Reshaping a minibinder for a Cellulophaga DUF4369 protein

The binder covered a largely helical surface of a DUF4369 domain-containing protein from Cellulophaga sp. BC115SP. That surface included a greasy helix near the start of the chain, a patch rich in leucine and methionine near the end, and polar loops around them. All structures and binding effects described here were computed, and none was measured in a laboratory.

The target sequence: MKNFIYLLLFISHNIFSQQIPFKITGTYEDGLIKKVNVHRNPTFSIDTIIINKNKFVLTGKLDYPRDIVIGFNDFQGARGVFTDGKKINVIYKNKPNLIDSKVIEVAPVSISGNPITIDDHKIWGLISQKFKGNFSFEDKAKIMNLIEKHTEKYPNSLSNLSLIANIMDIASTDEINALMEKIP

The starting binder, a 66-residue miniprotein with three helices: MLIKILKDIAKSQVAQHGVDFDPDTISDEEKEEEFFLEFIERIKERHGEDILEKFLSKIAKYAKPQ

Structure prediction before any mutation:
């Protein structure tokens, strides 16, 4: 019986929701923007999408901090950007899909405006290497160290727990526990 | 709200693992529930219930009003 899990699920029926305004300004370096596709779920709403040439402005509201995945034209978004209400500016380029290089996606290549988003994106970039078949013990050690530093620098950010979730398949139980001990 | 956060993290984990999978393609509520439960079970199987409980407890603080 998983009584603790059921209790947490029961608590999650709280009707209280945060409405965190967010703004993402994007620049597409490889062409004009005809349309913007925002990968949605029930955790946020979109207020405006404004497109001007190779730029867009996206505003909306979050129930909680999270990543937002954006695609353009007929291209899918490749990677999300962590958003917690602080305004961010993102530069996008075409990139080959990680699994099928003949598929083209759009991906963030430069982020400004939120140091948490910038650091999260850097760490995610290294984590993604575990899918390329050249992932080493040194790569794991580097990722673990960067997550630890991210957590020490931003102890109250939900991004910490998202990063930890992404390494649970490569980290030991002792390593996971040590990271979680640093989150208040 | 806790379930929403966990479902979102589970979907982000799939996307960040480089799968050719649009997180929004699992917007069907039944499929989201299935994916969420698999994510939870994987943590329990790999790291044990104490780690799972600690992880859920830390996320739970974001489900409360500010």
């Amino acid at each position: 019986m998983k009584n603790f899990i059921y209790l947490l699920l029961f608590i999650s029926h709280n009707i209280f929701s945060q409405q965190i305004p967010f703004k993402i300004t994007g620049t597409y370096e490889d062409g004009l923007i005809k349309k913007v596709n925002v990968h949605r779920n029930p955790t946020f709403s979109i207020d405006t999408i404004i497109i001007n040439k190779n730029k867009f402005v996206l505003t909306g509201k979050l129930d909680y901090p999270r990543d937002i995945v954006i695609g353009f034209n007929d291209f899918q978004g490749a990677r999300g950007v962590f958003t917690d209400g602080k305004k961010i500016n993102v530069i996008y380029k075409n990139k080959p899909n990680l699994i099928d290089s003949k598929v083209i996606e759009v991906a963030p290549v430069s982020i400004s405006g939120n140091p948490i988003t910038i650091d999260d994106h850097k760490i995610w970039g290294l984590i993604s290497q575990k899918f390329k078949g050249n992932f080493s013990f040194e790569d794991k050690a580097k990722i673990m160290n960067l997550i630890e530093k991210h957590t020490e620098k931003y102890p109250n950010s939900l991004s910490n727990l998202s990063l930890i979730a992404n390494i649970m398949d490569i980290a030991s139980t002792d390593e996971i526990n040590a990271l979680m001990e640093k989150i208040p | 709200m806790l379930i929403k956060i966990l479902k979102d993290i589970a979907k982000s984990q799939v996307a960040q693992h480089g799968v050719d999978f649009d997180p929004d393609t699992i917007s069907d509520e039944e499929k989201e529930e299935e994916f969420f439960l698999e994510f939870i079970e994987r943590i329990k199987e790999r790291h044990g219930e104490d780690i799972l409980e600690k992880f859920l407890s830390k996320i739970a603080k974001y489900a409360k009003p500010q």

In each round, a script made one or more replacements in the working design, the best binder so far. Replacements were carried forward only when predicted binding improved.

Round 1 tried I3→V, in the binder's first helix, and predicted affinity stayed about the same. Both side chains rested on the target's L9, so the extra carbon of isoleucine appeared dispensable. The working design kept I3.

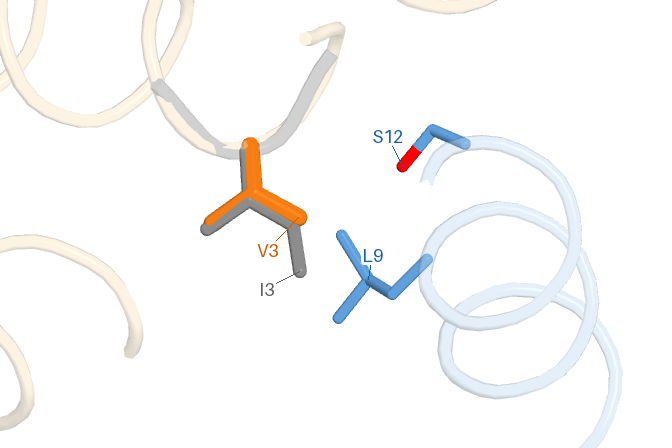
I3→V beside target L9 and S12, with the old side chain in gray, the new one in orange and target residues in blue. Each close-up shows one of several predicted models, with close polar atoms joined by dashes; the text goes by what most predictions agree on, which may be fewer bonds.

Round 2 made the loop replacement V19→P, which was predicted to be harmless. Valine had no lasting contact with the target, and proline only grazed target Q76 and R79, while binder F36 lost touch with target L9. Proline restricts the backbone, but that brought no evident benefit here, and V19 stayed.

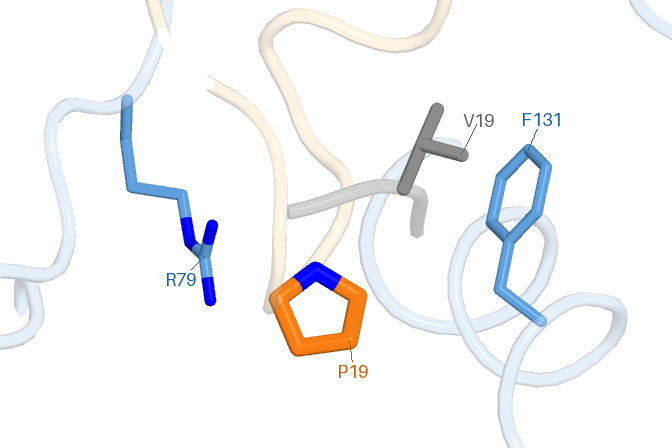
V19→P near target R79 and F131, with the old binder laid onto the new pose.

In round 3, K64→P in the binder's tail left predicted binding essentially unchanged. Lysine had brushed target Q18, and proline brushed I15 and F16 instead. Such glancing contacts probably contributed little, and the replacement was set aside.

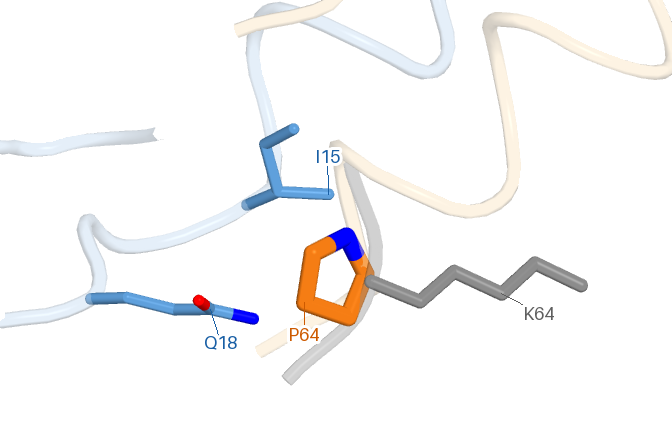
K64→P with target I15 and Q18.

Round 4 combined V19→P, S27→D, I59→V and Y62→N, and the result was expected to be a stronger binder. In the loop after the first helix, P19 now lay against target F131. D27 hydrogen-bonded to target H39 and the backbone of R40, where serine had made no steady connection.

In the third helix, V59 preserved isoleucine's contact with target L161. N62 stayed against target L158 and L161 but gave up tyrosine's hydrogen bonds to the backbone of N156 and S157. The new loop contacts may have outweighed that loss, though no single replacement could be credited. All four entered the working design.

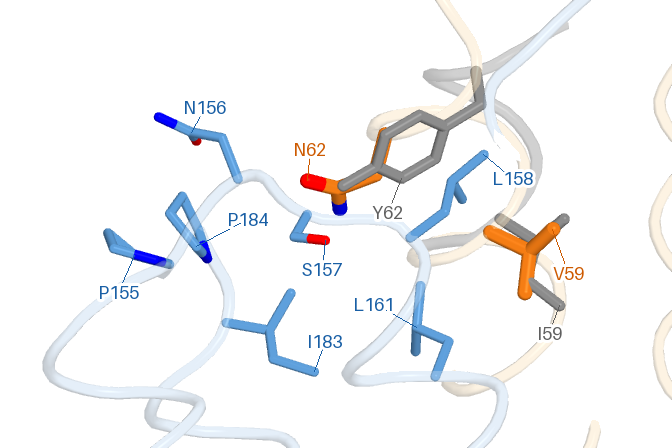
Y62→N and I59→V with target N156, S157, L158, L161 and their neighbors.

Round 5 tested Q13→V in the first helix, and predicted affinity rose. Glutamine had hydrogen-bonded to the backbone of target A165 and leaned on N166, whereas valine nestled against both. A compact nonpolar group may suit the surface beside an alanine better than a long, flexible amide that must shed water to bind. The gain came despite lost contacts elsewhere, including a hydrogen bond from binder Q16 to target D67. V13 was carried forward.

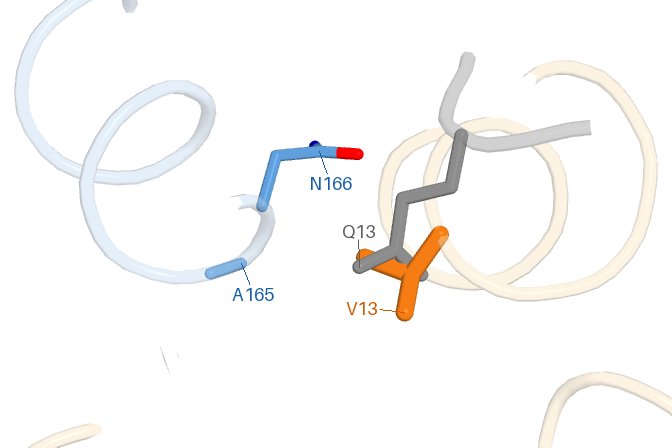
Q13→V against target A165 and N166.

Round 6 brought together D8→S, I9→H, E49→Q and S57→Q, for a predicted loss. In the first helix, D8 had formed a salt bridge with target R66 and a hydrogen bond with Y64, but neutral serine hardly reached either. H9 remained against target S162, as isoleucine had been. In the third helix, Q49 loosened glutamate's contact with target M1, and neither residue at 57 engaged the target. The missing salt bridge was a plausible cause, though it was not tested alone. The set was discarded.

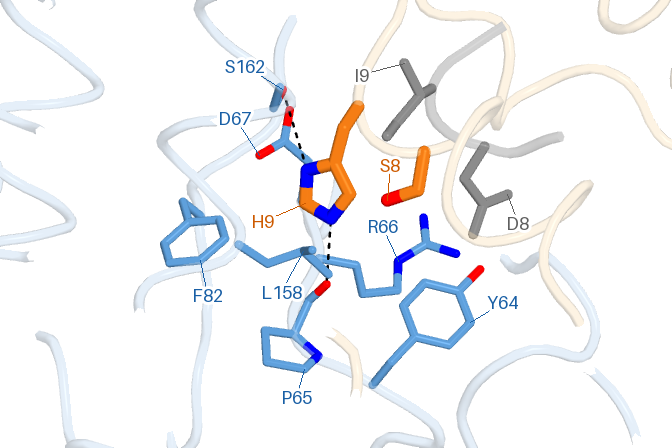
I9→H and D8→S near target Y64, R66 and S162.

Round 7 shortened a side chain in the second helix with I43→V, which made little difference to predicted affinity. Valine still reached target M168, suggesting that either branched nonpolar residue could cover this methionine. Binder H17 lost its contact with target W124 at no apparent cost. I43 was retained.

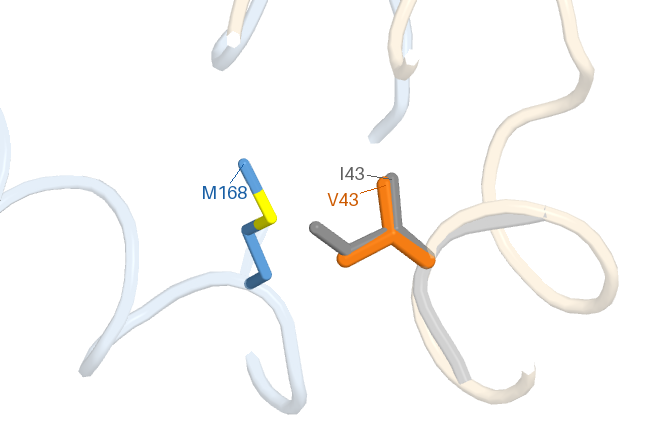
I43→V next to target M168.

The replacement in round 8, P23→Q, was predicted to be neutral. This loop proline had just skimmed target H39, while the longer glutamine settled against H39 and Q76. However, binder I26 came away from H39, and binder A63 lost a backbone hydrogen bond to target Q18. The gains and losses may have canceled, and P23 remained.

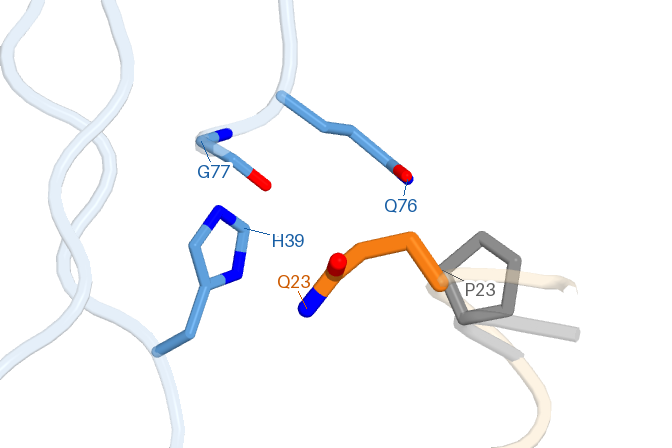
P23→Q with target H39, Q76 and G77.

Round 9 introduced L56→V in the third helix, with no appreciable change in predicted binding. Leucine had rested on target L8, and valine met F4 instead, exchanging one greasy partner for another on the same helix. The working design held on to L56.

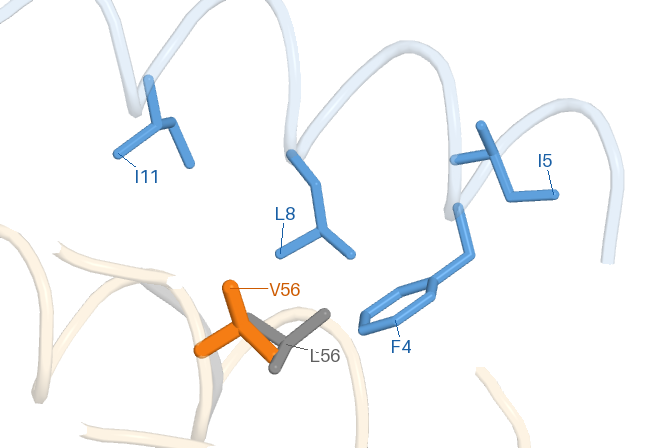
L56→V beside target F4, I5, L8 and I11.

In round 10, K54→Y in the third helix was expected to bind about as well as the working design. Lysine had offered a hydrogen bond to target N177, a salt bridge to E181 and a contact with M180. Tyrosine lost both polar bonds but lay against M180 and E181. Its broad ring may have compensated, or those bonds may have been worth little in competition with water. It was not adopted.

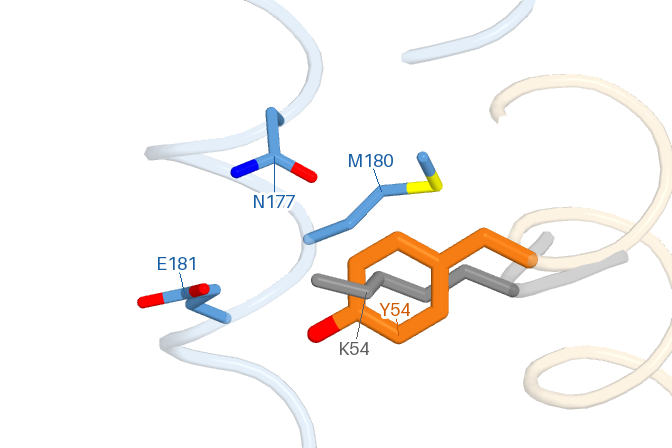
K54→Y with target N177, M180 and E181.

Round 11 tried H17→I in the first helix, and predicted affinity held roughly level. Histidine had sat against target W124, while isoleucine left that ring and only grazed F131. As in round 7, the tryptophan contact seemed expendable. H17 stayed.

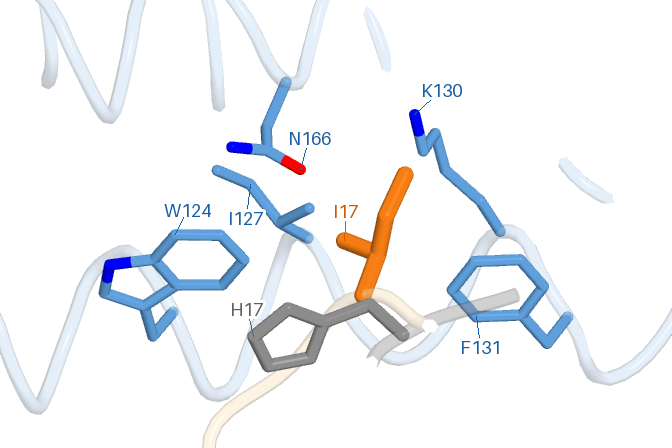
H17→I near target W124 and F131.

Round 12 made the third-helix replacement K58→M, which was predicted to impair binding. Lysine had laid its carbon chain against target L161 and I183 and hydrogen-bonded to the backbone of I183. Methionine kept the nonpolar contacts and added M180, but it had no amino group to supply that bond. Nearby, binder A63 and P65 lost their hold on target Q18. The site seemed to reward a greasy stem with a polar tip, so K58 was kept.

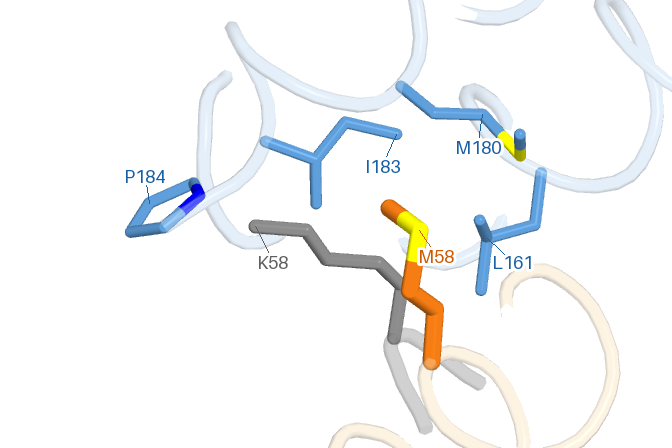
K58→M among target L161, M180, I183 and P184.

Round 13 placed K64→Y in the tail and was predicted to be harmless. Lysine had no persistent partner in the working design, and tyrosine found target I15. Together with the earlier proline, this suggested a tolerant position where an added contact bought little. K64 remained.

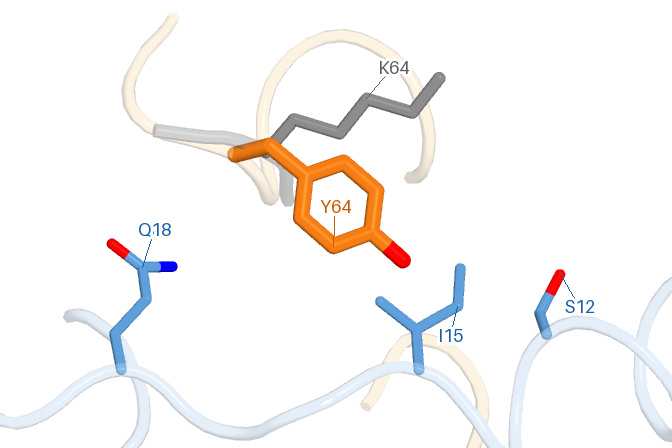
K64→Y near target S12, I15 and Q18.

With L56→Q in round 14, predicted binding scarcely moved. The polar glutamine gave up leucine's contact with target L8 and found no lasting substitute. Since valine had also been tolerated, this third-helix position probably carried little of the interface. The replacement was left out.

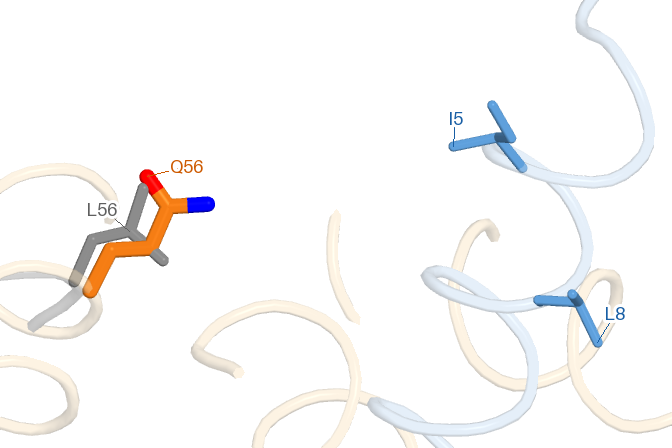
L56→Q with target I5 and L8.

Round 15 combined I5→L, F39→L, E49→D and F55→L, and predicted affinity fell sharply. Binder F55, in the third helix, had spanned target L161, A165, M168 and M180, but leucine reached only L161 and M180. In the second helix, L39 lost phenylalanine's contact with target A165, and the shortened D49 no longer reached target M1. Binder L5 stayed on target Y64, adding a backbone hydrogen bond there and a contact with L158. Removing both aromatic rings probably left the nonpolar patch poorly filled, although the individual effects could not be separated. None was kept.

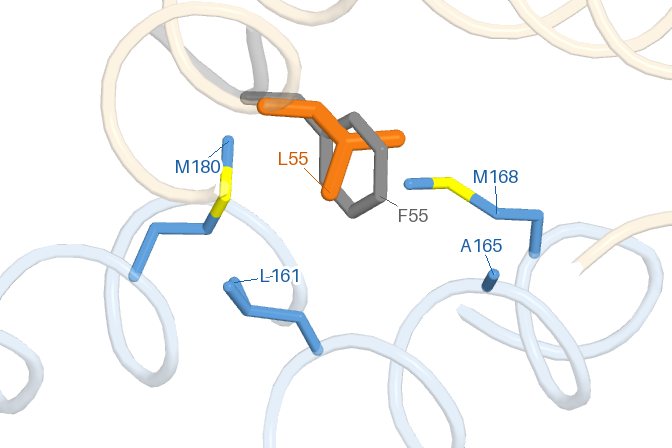
F55→L facing target L161, A165, M168 and M180.

Round 16 grouped K4→Y, I5→L, S12→H and K58→Y, giving what was expected to be a much weaker binder. In the first helix, Y4 lay against target P42 and T43, without lysine's salt bridge to D63 or the backbone hydrogen bond to Y64. Binder L5 now bonded to Y64 through its backbone and touched target L161. H12 traded serine's hydrogen bond to target N166 for a contact with W124.

In the third helix, Y58 met target L161, I164 and I183 but lacked the bond to the I183 backbone, echoing round 12. Bulky rings had displaced well-placed polar groups, a likely source of the loss, though I5→L appeared in both steep declines and could not be cleared. The set was dropped.

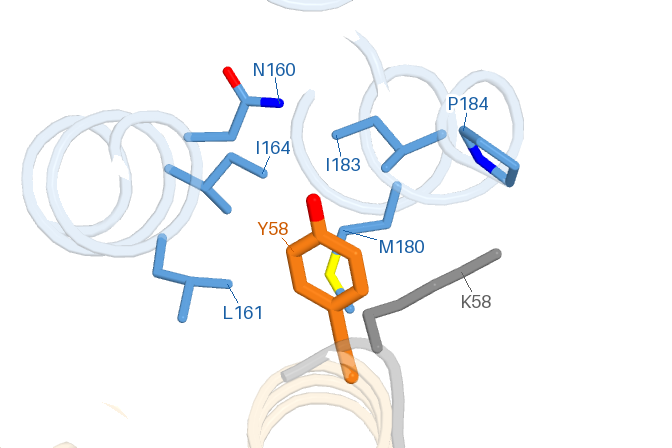
K58→Y with target L161, I164, I183 and their neighbors.

The best design overall came from round 5 and carried Q13→V, V19→P, S27→D, I59→V and Y62→N. It was predicted to bind better than the start, with a confidently modelled interface. P19, D27 and N62 were not among its steady contacts, so the reason for the round 4 gain remained uncertain.

Its sequence: MLIKILKDIAKSVVAQHGPDFDPDTIDDEEKEEEFFLEFIERIKERHGEDILEKFLSKVAKNAKPQ

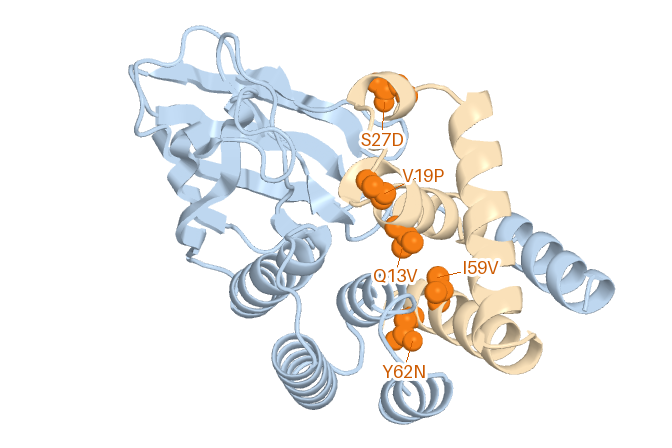
The whole final complex, with the target in pale blue, the binder in pale orange and side chains that differ from the start as orange spheres.

The predictions favored a binder that filled the target's nonpolar patch at L161, A165, M168 and M180 while keeping polar bonds around it. The clearest evidence supported a compact valine at binder position 13, against target A165 and N166, and a lysine at 58, reaching the backbone of target I183. Grouped replacements gave more tentative support to aromatic rings at binder 39 and 55, a positive charge at 4 for target D63, a negative charge at 8 for target R66, and a small hydrogen-bonding residue at 12 for target N166. Binder positions 3, 17, 23, 43, 54, 56 and 64 tolerated the alternatives tried. The changes to avoid, by these predictions, were shrinking the central rings together and trading those polar bonds for extra nonpolar bulk.